# Mutating a nanobody against a bacterial Roadblock/LAMTOR2 domain protein

The target is a bacterial Roadblock/LAMTOR2 domain-containing protein.

Target sequence: MFQAVLKEIVENTEGGIATLLMDFEGIAVDSYSRNGAEFDISTIGAEFSVVLKSIQRAAEMLEAGPTAEVAIQAEKVTTLIRVVNNAYFVAFSMSPDANMGKARYMLRTKVPLLLKELS

Starting nanobody, numbered sequentially rather than by an antibody scheme: QVQLVESGGGLVQPGGSLRLSCAASGFTISDAPMTWVRQAPGKGPEWIAAIDLKGNTNRTDSTKGRFTISRDNAKNTLYLQMTSLKPEDTALYYCAKRVLKDTGRYYRGPGTQVTVSS

Backbone model:
């Protein structure tokens, strides 16, 4: 169930590399990588959970409400993180040239399918 | 009902190896993310390694690649292969099952003690 949705996000976004469903403690639930990607998103994902906790602390100081999305745009890889609920997030890594509008659309439309299985 | 029972711990000299087992009952082990956690005396719990629904694994940097998680779905059992053990690896080791539809709940076993000492 999760694998198919995670694969769909990657395969339907030009430049998509990998997706990861993970909890905020750093426990991976499922993932998909296009071919033999040079990095393992599951290994990096635990660092995302630490970063997200720090970002949420800053959001609380601003009284901004729960964090919904984080984008990390780097020279060689862009990662878009979408918070699913209080317990889970999806990280979606892609080439820096990827269509960000499509990436956000895929996350917006497909993450609810994951939430259905997590609630 | 869900039960997890760890075994394989014991006293071992530095540089040695151990294979920990976690026998699961009450659920199919491949239907949930599974983890190994350790807790040294006077310290908080530390995640060591995890295996996801697909079977992909990840592990903490603190063990420097010396520990490997795996599972045997036919035996409904989770494993932790530990090599090049050091005194700082001394801890209670337990496995944990993530409850996917709960925001923070884990089932855990009672653990198995690993002591690395000359």
């Amino acid at each position: 169930m999760f694998q198919a949705v995670l694969k769909e996000i990657v395969e339907n976004t030009e430049g998509g590399i990998a997706t990861l469903l993970m909890d905020f403690e750093g426990i991976a639930v499922d993932s998909y990588s296009r071919n033999g990607a040079e990095f393992d998103i599951s290994t990096i994902g635990a660092e995302f959970s630490v970063v997200l906790k720090s970002i949420q602390r800053a959001a609380e100081m601003l009284e901004a409400g729960p964090t919904a999305e984080v984008a990390i745009q780097a020279e060689k890889v862009t990662t878009l993180i979408r918070v699913v609920n209080n317990a889970y997030f999806v990280a979606f890594s892609m080439s820096p040239d990827a269509n960000m509008g499509k990436a956000r659309y895929m996350l917006r439309t497909k993450v609810p399918l994951l939430l259905k299985e997590l609630s | 009902q869900v039960q997890l029972v760890e075994s394989g711990g014991g006293l071992v000299q530095p540089g040695g190896s151990l294979r920990l087992s976690c026998a699961a009952s009450g659920f199919t082990i491949s239907d949930a993310p599974m983890t190994w956690v350790r807790q040294a005396p006077g310290k908080g719990p530390e995640w060591i390694a995890a295996i996801d629904l697909k079977g992909n694994t990840n592990r903490t940097d603190s063990t420097k690649g010396r520990f490997t998680i795996s599972r045997d779905n036919a035996k409904n059992t989770l494993y932790l292969q530990m090599t090049s053990l050091k005194p700082e690896d001394t801890a209670l080791y337990y496995c944990a099952k993530r409850v996917l539809k709960d925001t923070g709940r884990y089932y855990r076993g009672p653990g198995t003690q690993v002591t690395v000492s000359s």

Nothing here rests on binding measurements, as every structure and outcome is a computed prediction.

## Trial 1: Lys101Ser

The starting binder is the first reference, meaning the best design so far. Its CDR3 residue Lys101 rests against target Leu118. How would you characterise the predicted binding outcome of Lys101Ser?

Result: Predicted binding is impaired, and Lys101 stays. The variant has no reliably modelled position on the target. Serine may lack the reach or the positive charge that suits the target's C-terminal end.

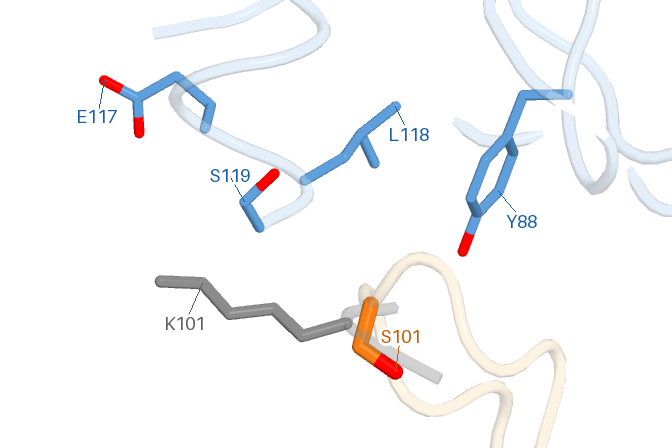
Lys101Ser near target Glu117, Leu118 and Ser119, with the old side chain in gray, the new one in orange and target residues in blue. Dashes in these pictures mark polar contacts in a single prediction; the description keeps to bonds found in a majority of the models.

## Trial 2: Asp52Arg

In CDR2, binder Asp52 touches target Ala28, Val29 and Asp30, putting two negative charges close together. Where does Asp52Arg land relative to the reference?

Result: Far below it in predicted binding, so Asp52 stays. No dependable complex emerges. Reversing the charge looks attractive beside target Asp30, but arginine may not fit where aspartate does.

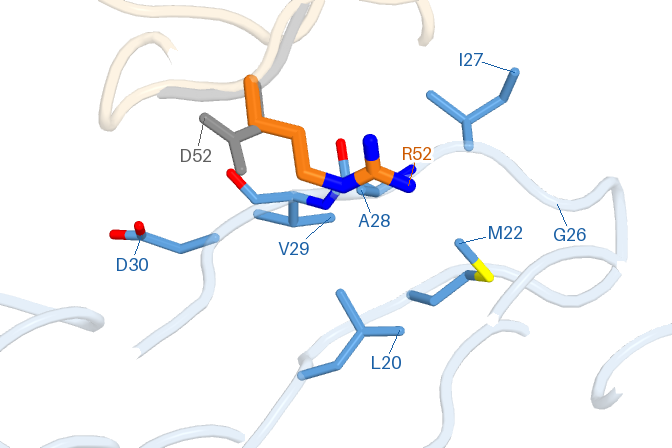
Asp52Arg laid onto the reference pose, with target Met22, Ala28, Val29 and Asp30.

## Trial 3: Leu53Trp

Binder Leu53, in CDR2, lies against target Phe2, Val29 and Asp30 and shares a backbone-to-backbone hydrogen bond with that valine. Is binding expected to be preserved with Leu53Trp?

Result: No, predicted binding is greatly reduced, and Leu53 stays. The binder's placement becomes uncertain. Tryptophan is hydrophobic too, but its bulk could hold the two backbones apart.

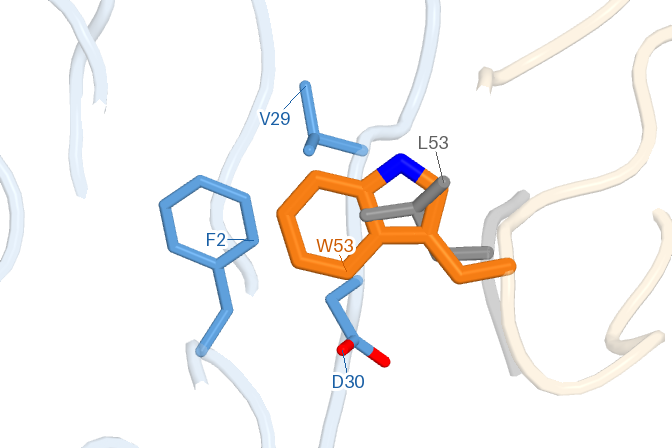
Leu53Trp laid onto the reference pose, with target Phe2, Val29 and Asp30.

## Trial 4: Arg98Val

In CDR3, binder Arg98 forms a salt bridge with target Asp23 and both touches and hydrogen-bonds to target Tyr88. What is the predicted binding outcome of Arg98Val?

Result: Predicted binding is severely impaired, and the mutation is dropped. No trustworthy arrangement is found. Short, nonpolar valine can supply neither polar interaction, and losing the partner for target Asp23 is probably the main cost.

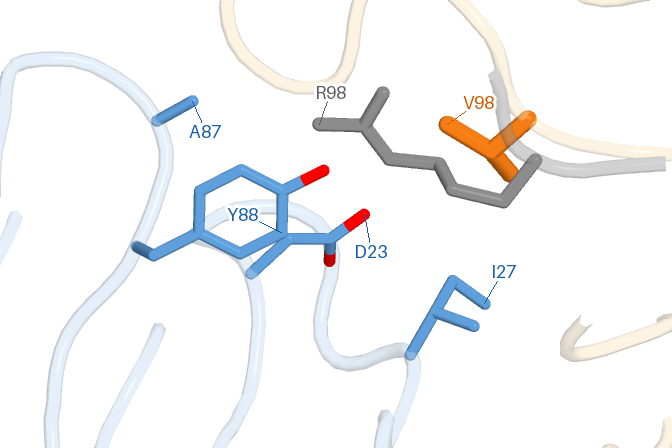
Arg98Val laid onto the reference pose, near target Asp23 and Tyr88.

## Trial 5: Thr103Trp

Binder Thr103, in CDR3, sits against Ala87 in a target loop. Where does Thr103Trp stand against the reference?

Result: Far below it in predicted binding, so Thr103 stays. The complex cannot be modelled with confidence. A site that accommodates threonine may have too little room for an indole ring.

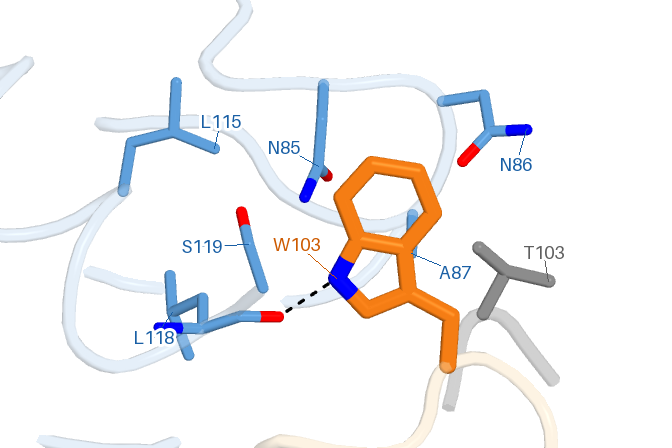
Thr103Trp with target Asn86, Ala87, Leu115 and Leu118.

## Trial 6: Asp52Phe

Asp52Phe puts a neutral aromatic ring where the binder's aspartate meets target Ala28, Val29 and Asp30. Is predicted binding preserved?

Result: No, it is predicted to fall sharply, and Asp52 stays. There is no convincing bound structure. Any relief of charge repulsion seems outweighed, perhaps by the ring's bulk or the loss of the carboxylate.

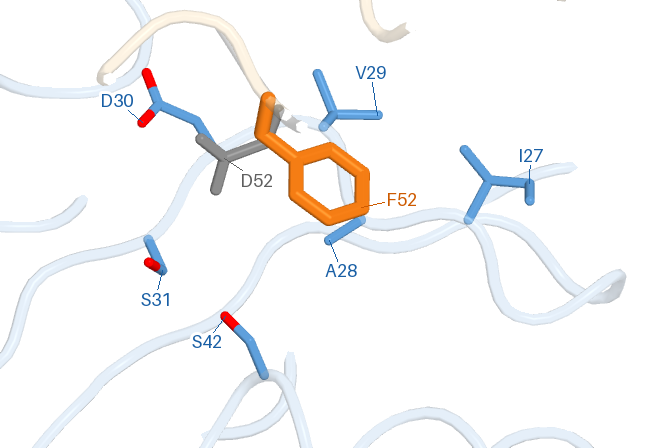
Asp52Phe laid onto the reference pose, near target Ala28, Val29, Asp30 and Ser42.

## Trial 7: Leu53Asp

Leu53Asp places an acid at the binder's contact with target Phe2, Val29 and Asp30. How would you describe its predicted effect?

Result: Modelled binding is severely impaired, and Leu53 stays. The variant cannot be placed reliably. Aspartate probably gives up hydrophobic contact while adding repulsion from target Asp30. Together with the tryptophan result, this suggests that both size and nonpolar character matter.

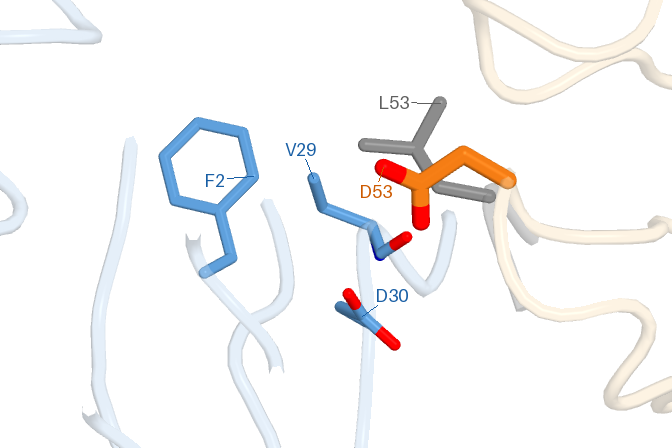
Leu53Asp laid onto the reference pose, with target Phe2, Val29 and Asp30.

## Trial 8: Asp52Thr

Asp52Thr removes the binder's charge beside target Ala28, Val29 and Asp30 while keeping a small polar side chain. Where does it land relative to the reference?

Result: Far below it in predicted binding, so Asp52 stays. The bound geometry is uncertain. Bulk alone cannot explain the losses here, since threonine is compact. Aspartate may help shape CDR2, although its contacts with the target do not show why it matters.

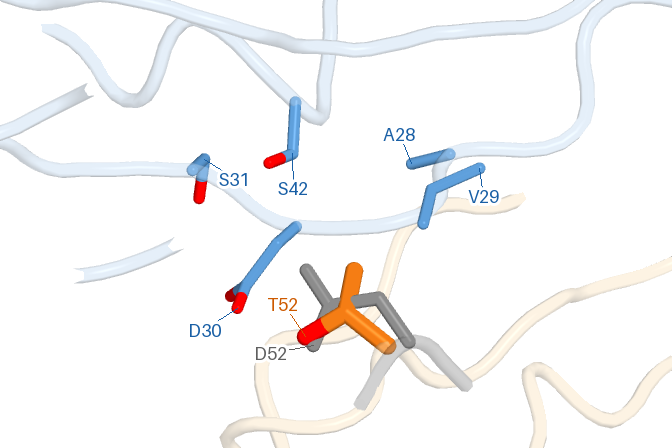
Asp52Thr beside target Ala28, Val29, Asp30 and Ser31.

## Trial 9: Leu100Tyr

Binder Leu100, in CDR3, nestles against target Phe2 and Val29 and makes a backbone hydrogen bond to target Tyr88. Is binding expected to survive Leu100Tyr?

Result: No, predicted binding is greatly reduced, and Leu100 stays. No credible complex is obtained. Tyrosine's longer, rigid side chain and polar tip probably suit this hydrophobic patch poorly.

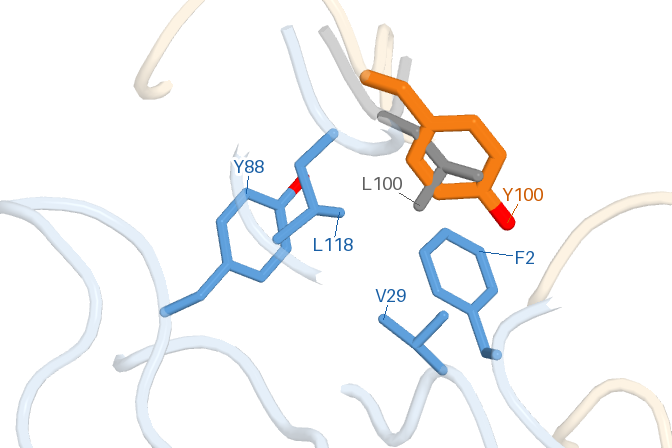
Leu100Tyr among target Phe2, Val29, Tyr88 and Leu118.

## Trial 10: Lys54Ser

Binder Lys54, in CDR2, leans on Gln3 in a target helix. How would you characterise the predicted outcome of Lys54Ser?

Result: Predicted binding improves, and this variant becomes the reference. Ser54 hydrogen-bonds to target Gln3 and Asp30. Its short side chain appears to hold a hydroxyl within reach of both, replacing a flexible contact with directional bonds.

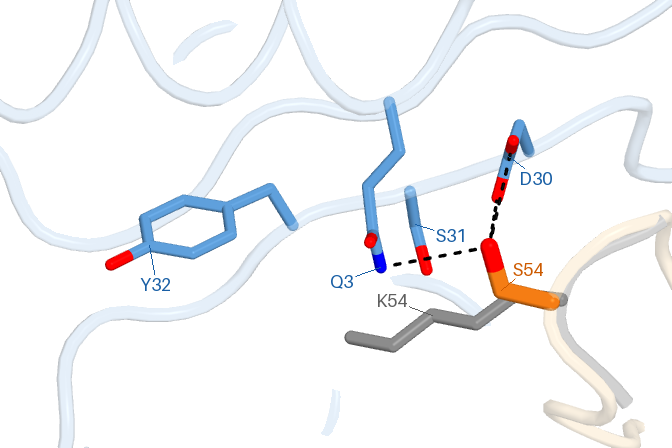
Lys54Ser with target Gln3, Asp30 and Ser31.

## Trial 11: Leu100Val

In the new reference, binder Leu100 touches target Val29 and Leu118 and keeps its backbone hydrogen bond to target Tyr88. Where does Leu100Val rank?

Result: Below the reference in predicted binding, so Leu100 stays. Val100 contacts target Phe2 and Val29 and retains the hydrogen bond. The site still accepts a hydrophobic group, but the shorter, beta-branched valine probably fills it less well.

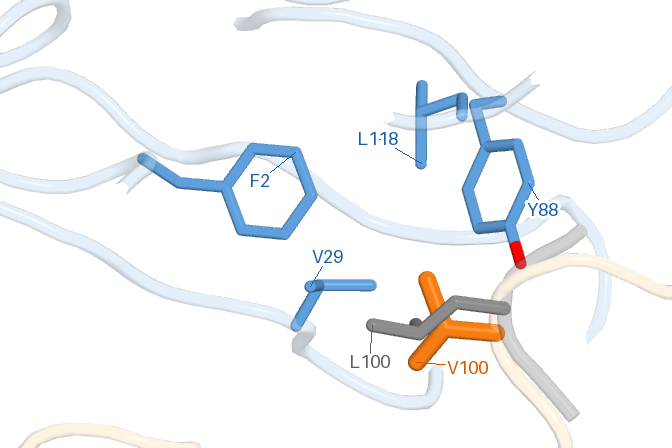
Leu100Val among target Phe2, Val29, Tyr88 and Leu118.

## Trial 12: Lys101Arg

Binder Lys101 now lies against target Leu118 and Ser119. Is predicted binding preserved with Lys101Arg?

Result: Yes, it is essentially preserved in the prediction, and the reference keeps lysine. Arg101 forms a salt bridge with target Glu117, touches target Ser119 and hydrogen-bonds to that serine's backbone. These interactions bring no clear gain, suggesting that either long, positive side chain serves here.

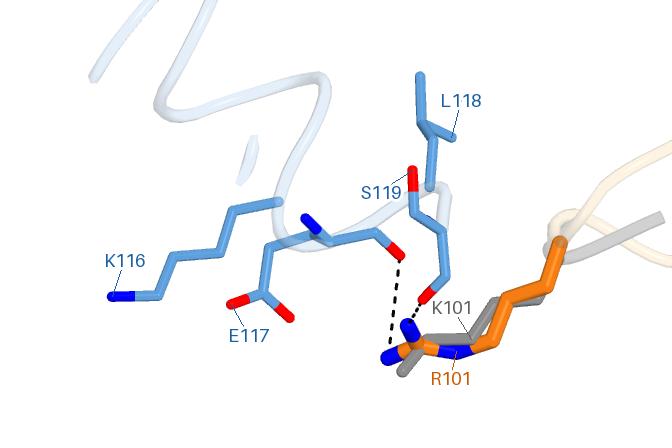
Lys101Arg beside target Glu117, Leu118 and Ser119.

## Trial 13: Arg98Lys

Binder Arg98 holds a salt bridge to target Asp23 and a hydrogen bond to target Tyr88. What is the predicted binding outcome of Arg98Lys?

Result: Predicted binding improves, and Arg98Lys joins Lys54Ser in the reference. Lys98 keeps the salt bridge and fits against both target residues. The hydrogen bond to target Tyr88 disappears, as does one from binder Tyr106 to target Asp23. A well-seated positive charge may matter more than those bonds.

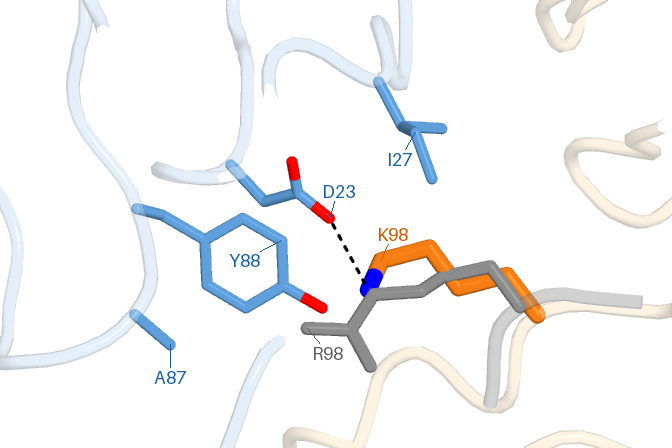
Arg98Lys with target Asp23, Ile27 and Tyr88.

## Trial 14: Leu100Asn

Binder Leu100 now meets target Phe2 and Val29, with its backbone bonded to target Tyr88. Where does Leu100Asn land relative to the reference?

Result: Far below it in predicted binding, so Leu100 stays. The model settles on no reliable complex. Asparagine is close to leucine in size, so the likely problem is a polar amide against a nonpolar surface.

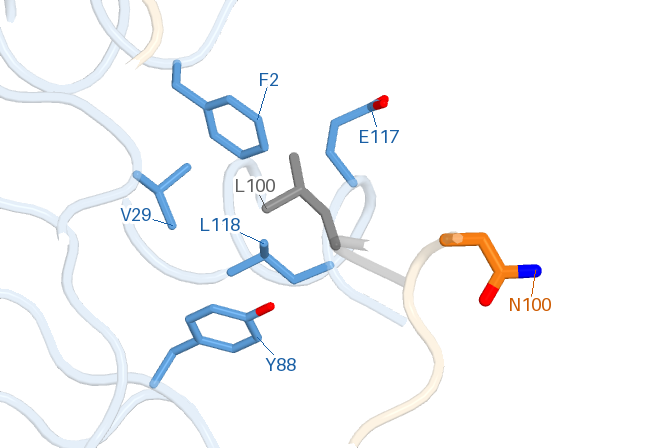
Leu100Asn laid onto the reference pose, near target Phe2, Val29 and Tyr88.

## Trial 15: Lys101Val

In the current reference, binder Lys101 contacts target Leu118. Is binding expected to hold with Lys101Val?

Result: No, predicted binding is reduced, and Lys101 stays. Val101 touches target Ser119 instead. With serine also worse and arginine on par, length, positive charge or both seem useful near target Glu117 and the chain's end.

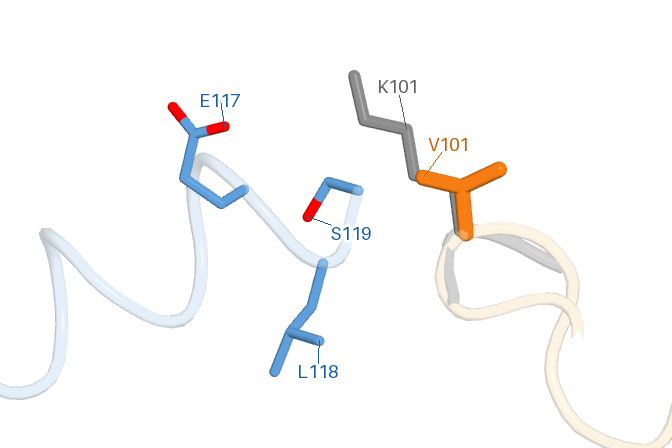
Lys101Val beside target Glu117, Leu118 and Ser119.

## Trial 16: Pro33Val

Binder Pro33, in CDR1, rests on Val29 in a target strand. How would you characterise the predicted outcome of Pro33Val?

Result: Predicted binding improves, and Pro33Val is carried forward with Lys54Ser + Arg98Lys. Val33 touches the same target valine, so the contacts alone do not explain the gain. A snugger hydrophobic fit or release from proline's backbone constraint could contribute.

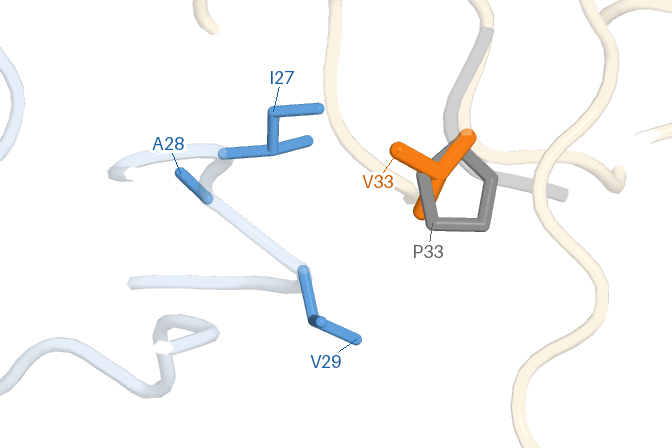
Pro33Val with target Ile27, Ala28 and Val29.

## Trial 17: Ser54Pro

Binder Ser54 hydrogen-bonds to target Gln3 and Asp30. Where does Ser54Pro stand against the reference?

Result: Below it in predicted binding, so Ser54 stays. Pro54 touches target Asp30 but makes neither hydrogen bond. The charge of binder Asp52 is no longer close to target Asp30, yet that apparently fails to make up for the missing bonds.

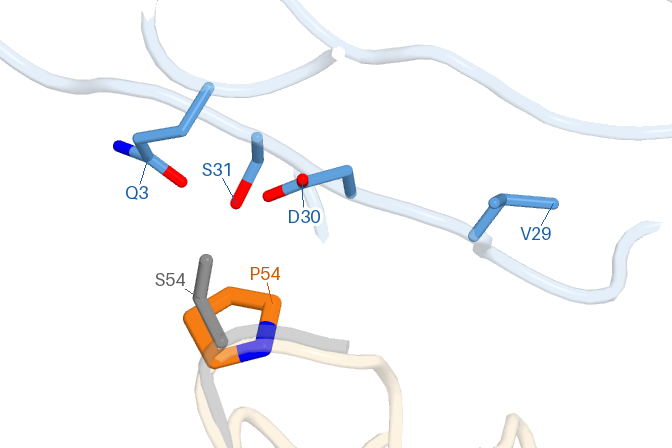
Ser54Pro with target Gln3, Val29, Asp30 and Ser31.

## Trial 18: Ser54Ile

Ser54Ile exchanges the binder's hydrogen-bond partner for target Gln3 and Asp30 for a branched hydrocarbon. Is predicted binding preserved?

Result: No, it is predicted to weaken, and Ser54 stays. Ile54 only grazes target Gln3, Asp30 and Ser31. Binder Asp52 loses its contact and charge proximity with target Asp30, and binder Lys101 loses contact with target Leu118. Isoleucine probably suits this polar site poorly and may shift the wider interface.

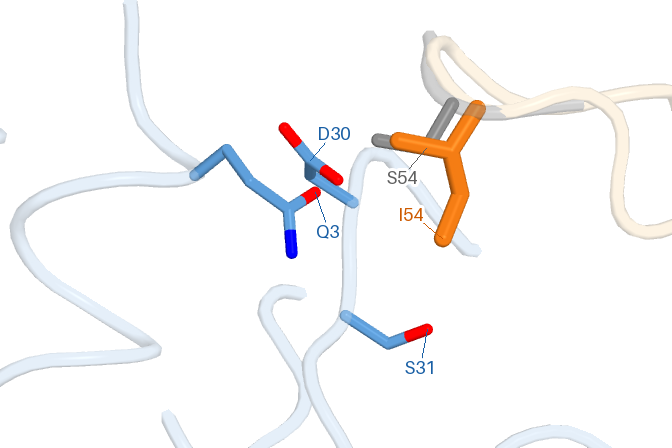
Ser54Ile with target Gln3, Asp30 and Ser31.

## Trial 19: Asp52Lys

Binder Asp52 still lies against target Ala28, Val29 and the like-charged Asp30. What is the predicted binding outcome of Asp52Lys?

Result: Predicted binding is severely impaired, and Asp52 stays. No dependable bound structure appears. As with arginine, offering an opposite charge does not help, which suggests that aspartate's particular shape and chemistry matter more than the nearby repulsion.

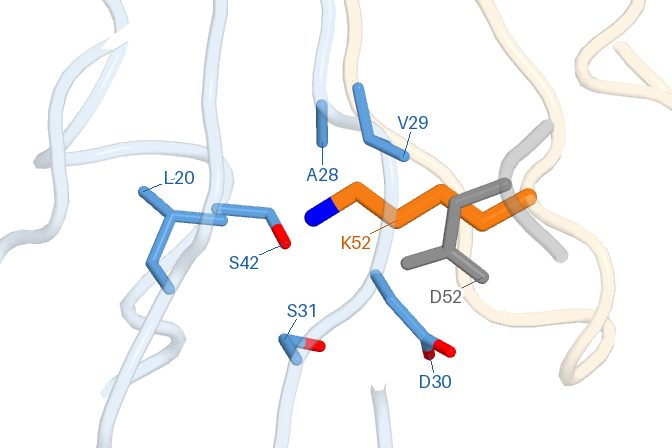
Asp52Lys laid onto the reference pose, near target Ala28, Val29, Asp30 and Ser31.

## Pro33Val + Lys54Ser + Arg98Lys

The best design overall carries these three mutations, each of which improves predicted binding when added. It ranks far above the starting nanobody, and its interface is modelled with confidence.

Final sequence: QVQLVESGGGLVQPGGSLRLSCAASGFTISDAVMTWVRQAPGKGPEWIAAIDLSGNTNRTDSTKGRFTISRDNAKNTLYLQMTSLKPEDTALYYCAKKVLKDTGRYYRGPGTQVTVSS

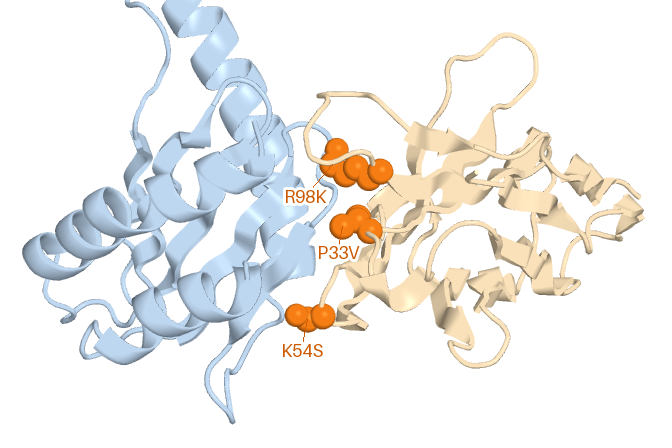
The whole final complex, with the target in pale blue, the binder in pale orange and the side chains of Pro33Val + Lys54Ser + Arg98Lys as orange spheres.

## What this target wants from a binder

The predictions favor medium-sized aliphatic side chains around target Phe2 and Val29. Binder Leu53 and Leu100 touch both and add backbone hydrogen bonds to target Val29 and Tyr88, respectively, while binder Val33 also covers target Val29. Nearby, binder Thr35 and Trp47 meet target Ile27, and binder Asn56 and Asn58 hydrogen-bond to target Ser31 and the Gly26 backbone, though no trial tests these four positions.

At the polar sites, the predictions favor serine at binder position 54 for target Gln3 and Asp30, and a positive charge at 98 for target Asp23, with lysine ahead of arginine. Binder position 101 takes lysine or arginine about equally well. Aspartate remains preferred at binder position 52 despite the like charge beside it.

The computed outcomes argue against large aromatics at binder positions 53, 100 and 103, aspartate at 53, and asparagine or the shorter valine at 100. They also disfavor proline or isoleucine at 54, short neutral residues at 98 and 101, and every replacement tried at 52.